Biochemist: A phenylalanine sits on a helix beside two arginines in our target, the MGS-like domain of the carbamoyl phosphate synthase large chain from Natranaerobius thermophilus.

The target is: FSINLNGGVLVTVADRDKEAVRPLVERFQKLGLKIFATSGTAEFLRNQGIDVEQVPKIVDESPNIIDLIREGQINYVINTFTIGKEPARDGFKIRRAAVENGIPCLTSLDTASALLTAMESLDRGESKQVKSLQDYLKELSN

The starting 79-residue minibinder is: ETLLEQVRRILREDPDPAHALRRIEAALREALRRGVRIASHFLILNREGGLTTLLVWIAVRLPDDSDDPYEYFDVPVTR

Modelled complex:
Amino acid sequence: FSINLNGGVLVTVADRDKEAVRPLVERFQKLGLKIFATSGTAEFLRNQGIDVEQVPKIVDESPNIIDLIREGQINYVINTFTIGKEPARDGFKIRRAAVENGIPCLTSLDTASALLTAMESLDRGESKQVKSLQDYLKELSN
Amino acid sequence: ETLLEQVRRILREDPDPAHALRRIEAALREALRRGVRIASHFLILNREGGLTTLLVWIAVRLPDDSDDPYEYFDVPVTR
């Protein structure tokens, strides 16, 4: 895994997180990443004046979220849980697809913000110490 | 204690992100040895402006038949 400054971010968050995710989406777009969002999240962001691509739920016509993940158009997933939510909600299918395709699925806006900070450091050419586990393990073995 | 509980404890207790990363890596290796199904993991250490951030993401495959067979953990830690 390496940090990719190109590609897409799928945003699908609980209602309580929609306001907080807005500035994160703006930061991703400023870096040049494309934002995909599911209907409720997409509607909220568009009402805030943010231009995002709405993608169909898993069971809808192609291309759906799973197709986009498999085609490599989505490189990061932000999916936050609804408090007290039943585990069988369709959100888990997105998370499962992300895991099975080697895509980070971030379940916390704090984690997404930390990723953004790392990406912004790379974009400015200021950080030389953003490392995956594989790179870090190589350094320790020296 | 589950792997994810162990990782959470390391992040809470260890003030040094690079040392915590090494402890988490050791925990991952031990869990693999015990047969824990680690489906995916990403550990990112970022140093910027005198601060160090450790981003941890781990997904574990549960052994049951549930429709949601993964347990997830993602946490940033900045020191």

How do they meet?

Structural biologist: A binder loop rests against that phenylalanine, Phe92, while three strands cover a surface including the target's Val99, Leu106 and Thr111. All structures and outcomes here are predictions, with no binder made or tested. Each variant is compared with the baseline, the best design so far.

Biochemist: What is the expected outcome of threonine in place of Ser40 and glycine in place of Asp68?

Structural biologist: Probably much weaker binding, with no reliable pose. Ser40 only grazes the target, but Asp68, in the loop, touches target Phe92 and forms a salt bridge with Arg95. Glycine can supply neither side-chain contact, a plausible cause, though the replacements aren't separated.

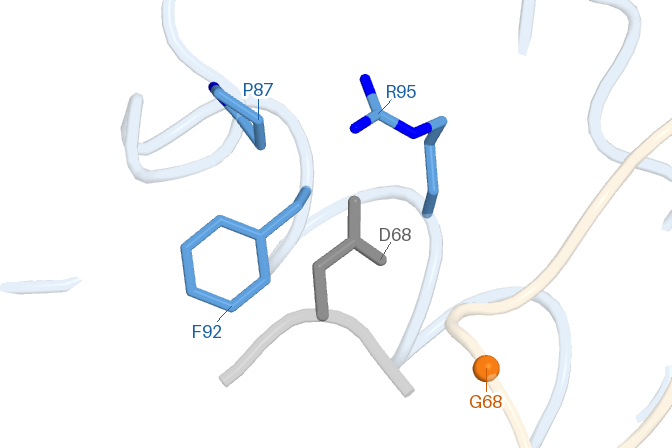
Glycine (orange) in place of Asp68 (gray), overlaid on the earlier pose, with target Phe92 and Arg95 (blue). These views use one predicted model apiece and draw its polar contacts as dashes; some don't hold up in repeat predictions, and the text doesn't count them.

Biochemist: Will leucine in place of Phe42 and isoleucine in place of Asn46 strengthen binding?

Structural biologist: No, predicted binding is about the same. These first-strand positions keep target Pro104 and Ala118 but lose Phe1 and a hydrogen bond to Ser127. New backbone bonds to target Gln129 and Lys131 may compensate.

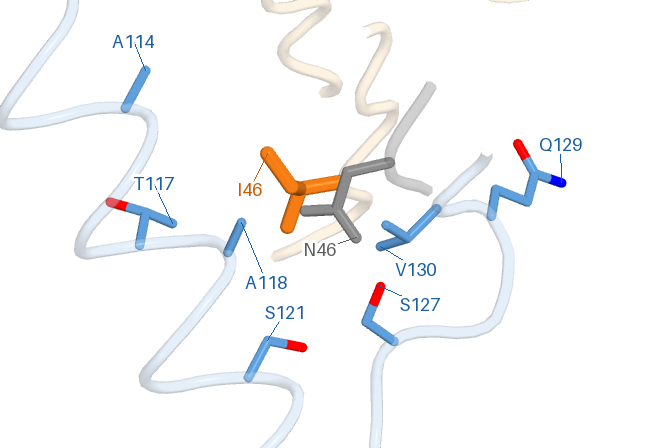
Isoleucine in place of Asn46, with target Ala118 and Ser127.

Biochemist: Would isoleucine in place of Leu21 and proline in place of Phe42 change binding?

Structural biologist: Yes, it is predicted to weaken, and the pose becomes uncertain. Leu21 has no steady target contact, whereas Phe42 lies against target Phe1 and Pro104. I suspect proline, which lacks an amide hydrogen, disturbs the strand.

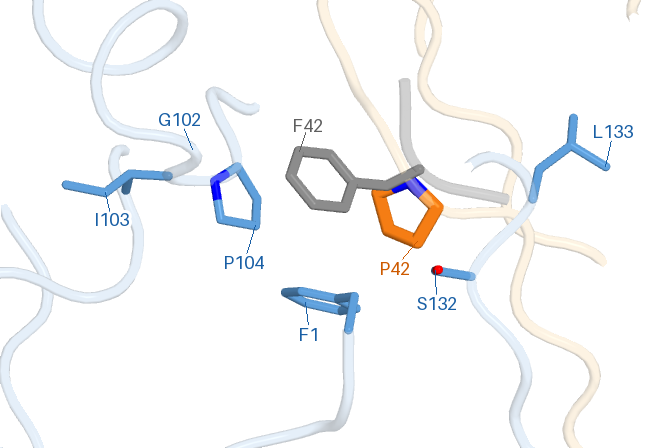
Proline in place of Phe42, with target Phe1 and Pro104.

Biochemist: Does arginine in place of Ile44, with isoleucine in place of Pro76, help or hurt?

Structural biologist: It hurts predicted binding badly, leaving no dependable pose. Ile44 meets target Ile3, and Pro76 meets Asp110, Thr111 and Ala114. A charge in a nonpolar contact could be costly, but either replacement might be responsible.

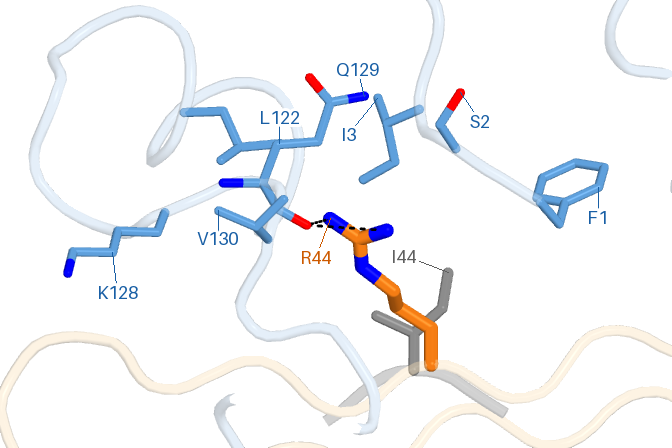
Arginine in place of Ile44, with target Phe1 and Ile3.

Biochemist: What should we expect from phenylalanine in place of Leu43 and alanine in place of Asp74?

Structural biologist: Probably unchanged binding. Position 43 still touches target Leu133. On the third strand, alanine gives up hydrogen bonds to target Thr107, Ser108 and Thr111. The contacts don't explain why that costs so little.

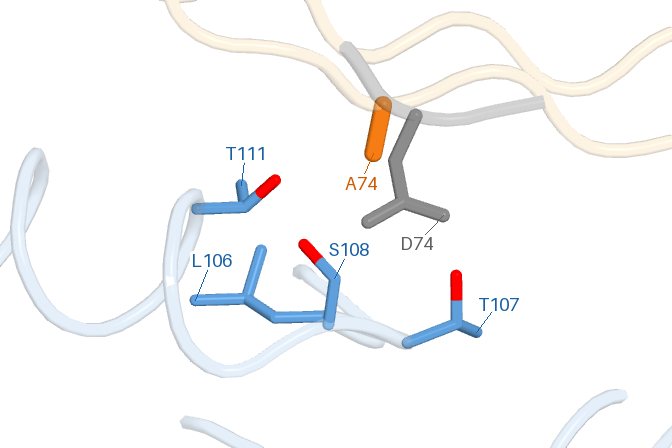
Alanine in place of Asp74, with target Thr107, Ser108 and Thr111.

Biochemist: Will tryptophan in place of Arg22 make the binder hold more tightly?

Structural biologist: No, about as tightly, by prediction. Neither side chain at this second-helix position makes lasting contact with the target.

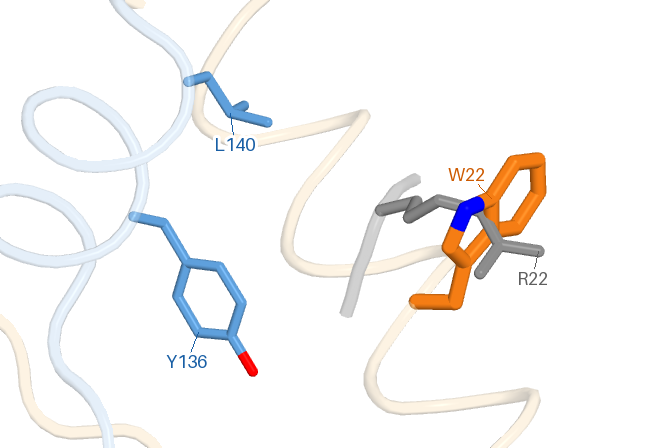
Tryptophan in place of Arg22, with target Tyr136 and Leu140.

Biochemist: Would lysine in place of Leu21 and glutamate in place of Asp67 make any difference?

Structural biologist: Yes, modelled binding is stronger, and both enter the baseline. Position 21, on the second helix, still has no steady target contact. Glu67, like aspartate, touches target Phe92 and bonds through its backbone to Arg96, while binder His41 loses target Leu133. These contacts leave the gain unexplained.

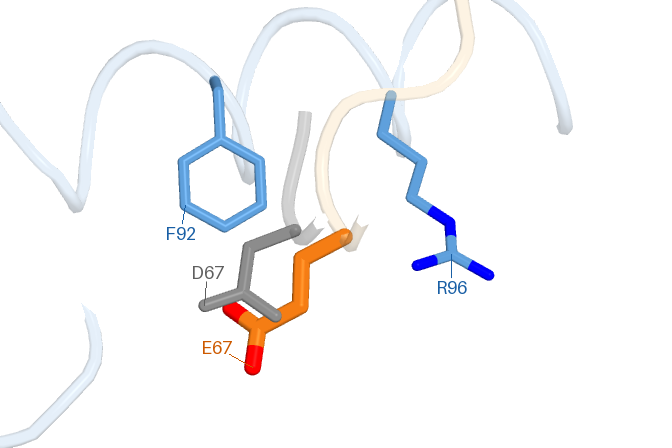
Glutamate in place of Asp67, with target Phe92 and Arg96.

Biochemist: Does valine in place of Phe42, with threonine in place of Asn46, help or hurt?

Structural biologist: Neither, in the prediction. Threonine keeps target Ala118, while valine loses Phe1 and Pro104. The ring at binder position 42 therefore seems dispensable.

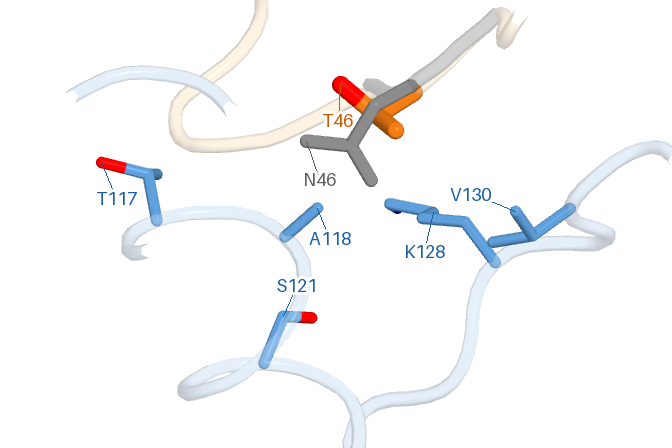
Threonine in place of Asn46, with target Ala118 and Ser121.

Biochemist: What is expected of isoleucine in place of Leu55 and methionine in place of Val75?

Structural biologist: Probably improved binding, and both carry forward. Ile55, on the second strand, keeps target Ala114 but loses Leu115; position 75 keeps its backbone bond to target Thr111. Beta-branched isoleucine may suit the strand, though neither replacement can take sole credit.

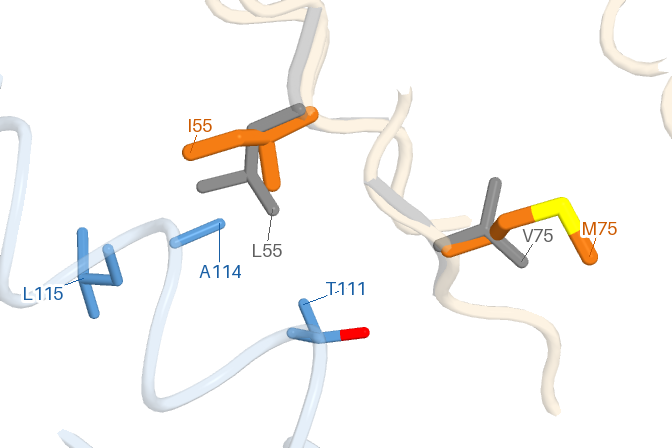
Isoleucine in place of Leu55 and methionine in place of Val75, with target Thr111, Ala114 and Leu115.

Biochemist: Will tryptophan in place of Glu67 engage the target more strongly?

Structural biologist: No, far less strongly, according to the prediction, and no trustworthy pose remains. Glutamate sits against target Phe92 and Arg96, so a bulky, uncharged ring may fit poorly beside that basic helix.

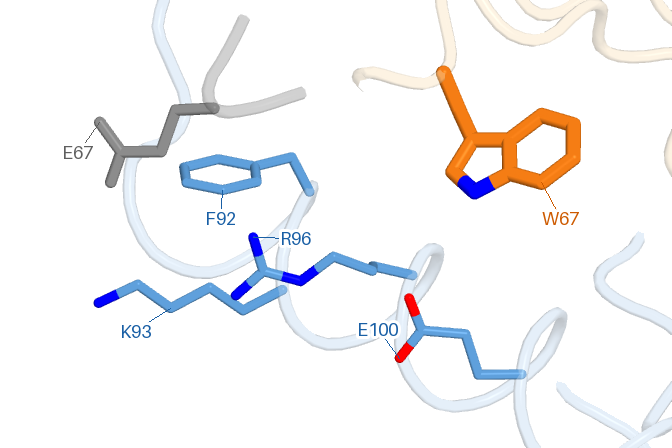
Tryptophan in place of Glu67, overlaid on the earlier pose, with target Phe92 and Arg96.

Biochemist: Would tyrosine in place of Ile44 and phenylalanine in place of Ile55 alter binding?

Structural biologist: Yes, computed binding is much weaker. Tyr44 keeps target Ile3 but trades Phe1 for Ala118 and Val130, and Phe55 adds target Thr111. Binder Phe42 exchanges target Pro104 for Ile3. The larger rings may disturb how the sheet sits, despite their added contacts.

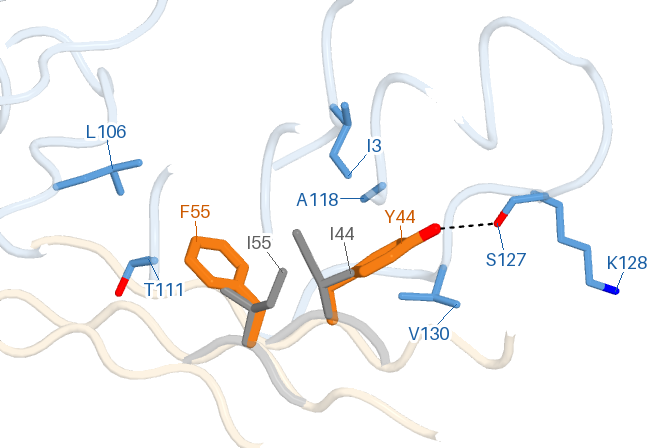
Tyrosine in place of Ile44 and phenylalanine in place of Ile55, the old binder overlaid on the new pose, with target Ile3, Thr111 and Val130.

Biochemist: Does tyrosine in place of Glu67, with glutamine in place of Met75, help or hurt?

Structural biologist: It hurts greatly in the model. The binder shifts, and the new residues only brush target Phe92 and Thr111, losing both backbone bonds. Binder Tyr70 also loses its hydrogen bond to target Glu100. This fits a dislike of rings at 67, though glutamine may contribute.

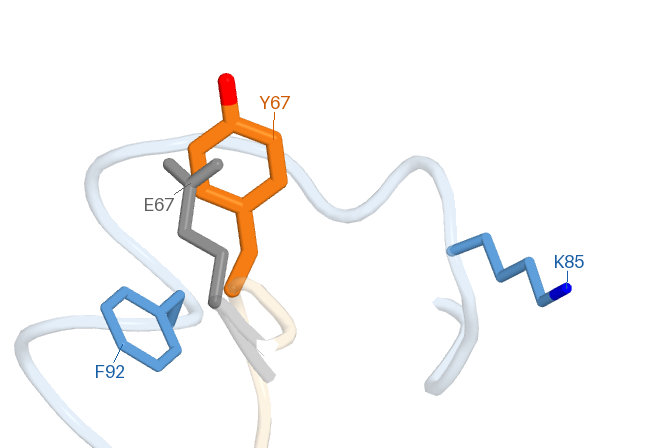
Tyrosine in place of Glu67, the old binder overlaid on the new pose, with target Lys85 and Phe92.

Biochemist: What is the likely outcome of arginine in place of Tyr70?

Structural biologist: Probably greatly diminished binding, without a convincing pose. This third-strand tyrosine lies against target Arg96 and Val99 and hydrogen-bonds to Glu100. Arginine removes the ring and may be repelled by the target's arginines.

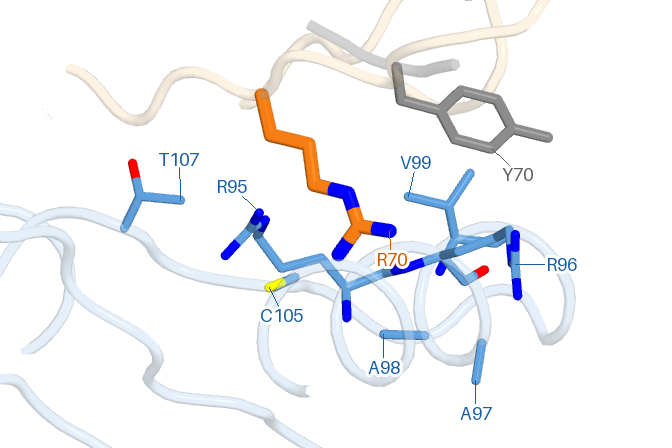
Arginine in place of Tyr70, overlaid on the earlier pose, with target Arg95, Arg96 and Val99.

Biochemist: Will glutamine in place of Glu67 and serine in place of Met75 tighten binding?

Structural biologist: No, it is expected to weaken. Both positions keep their contacts, although binder Ile44 loses target Phe1. Removing the negative charge near target Arg96 could matter, as could losing methionine.

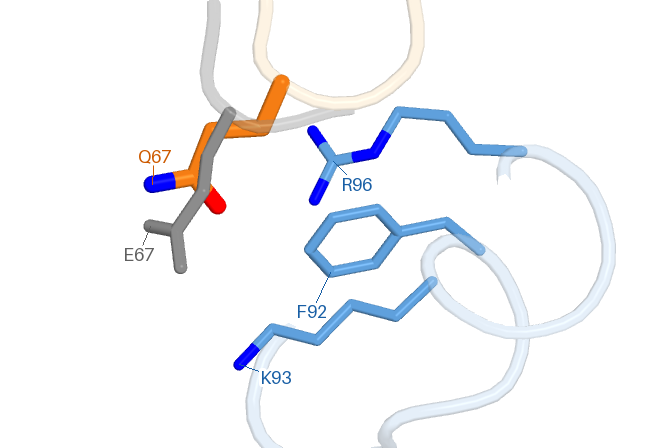
Glutamine in place of Glu67, with target Phe92, Lys93 and Arg96.

Biochemist: Would lysines in place of Ile55 and Asp68 change anything?

Structural biologist: Yes, predicted binding is far weaker, with no settled pose. One lysine would put charge against target Ala114; the other replaces the salt-bridge partner of target Arg95 with a like charge. Either could account for it.

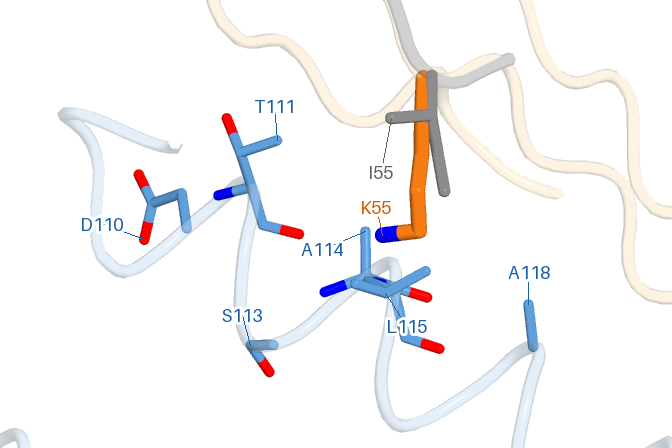
Lysine in place of Ile55, overlaid on the earlier pose, with target Ala114 and Leu115.

Biochemist: Does isoleucine in place of Trp57 help or hurt?

Structural biologist: It helps predicted binding greatly and joins the baseline. On the second strand, tryptophan touches target Val99, Pro104, Cys105 and Leu106 and hydrogen-bonds to the Cys105 backbone. Isoleucine keeps only Leu106. Perhaps a smaller, strand-favoring side chain lets the sheet settle better, but the contacts alone don't show that.

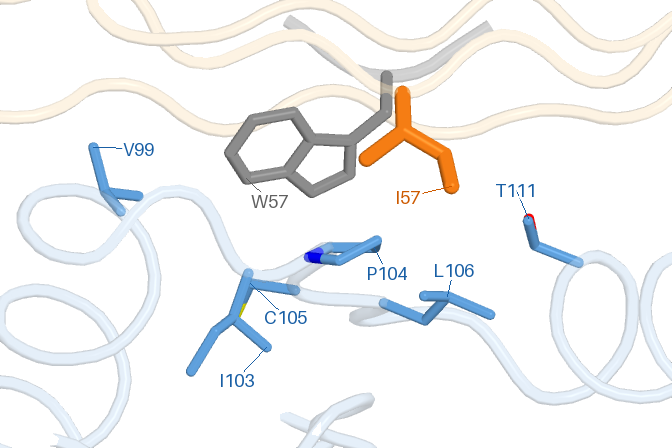
Isoleucine in place of Trp57, with target Val99, Pro104, Cys105 and Leu106.

Biochemist: Which design is best overall?

Structural biologist: That variant, carrying Lys21, Ile55, Ile57, Glu67 and Met75. It is predicted to bind far better than the start, with a confidently modelled interface.

Its sequence is: ETLLEQVRRILREDPDPAHAKRRIEAALREALRRGVRIASHFLILNREGGLTTLIVIIAVRLPDDSEDPYEYFDMPVTR

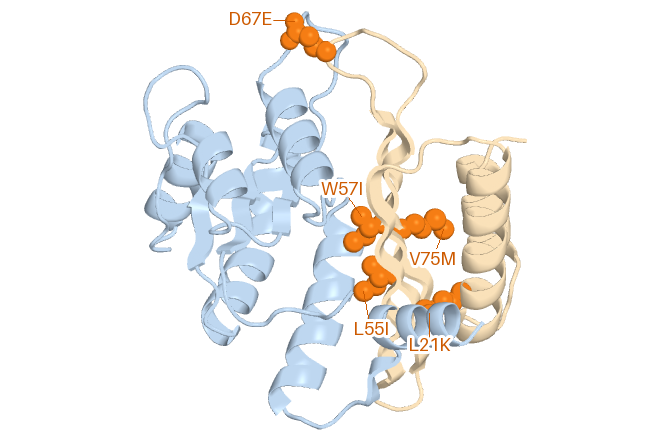
The final complex, target pale blue and binder pale orange, with side chains that differ from the start as orange spheres.

Biochemist: So what does this target want from a binder?

Structural biologist: The predictions favor medium-sized aliphatic side chains on the sheet: Ile44 against target Phe1 and Ile3, Ile55 against Ala114 and, in the final model, Leu115, and Ile57 against Leu106. Only Ile57 has its benefit isolated. They also favor acidic residues at binder positions 67 and 68, beside target Phe92 and its arginines, and Tyr70 reaching target Glu100. Binder Met75 is worth keeping, though its own contribution is unresolved, while positions 42, 46 and 74 appear more tolerant.

The clearest things to avoid in the binder are tryptophan at 57 or 67 and arginine at 70. Paired replacements also argue, less directly, against positive charges or rings at 44 and 55, tyrosine at 67, glycine or lysine at 68, and proline at 42.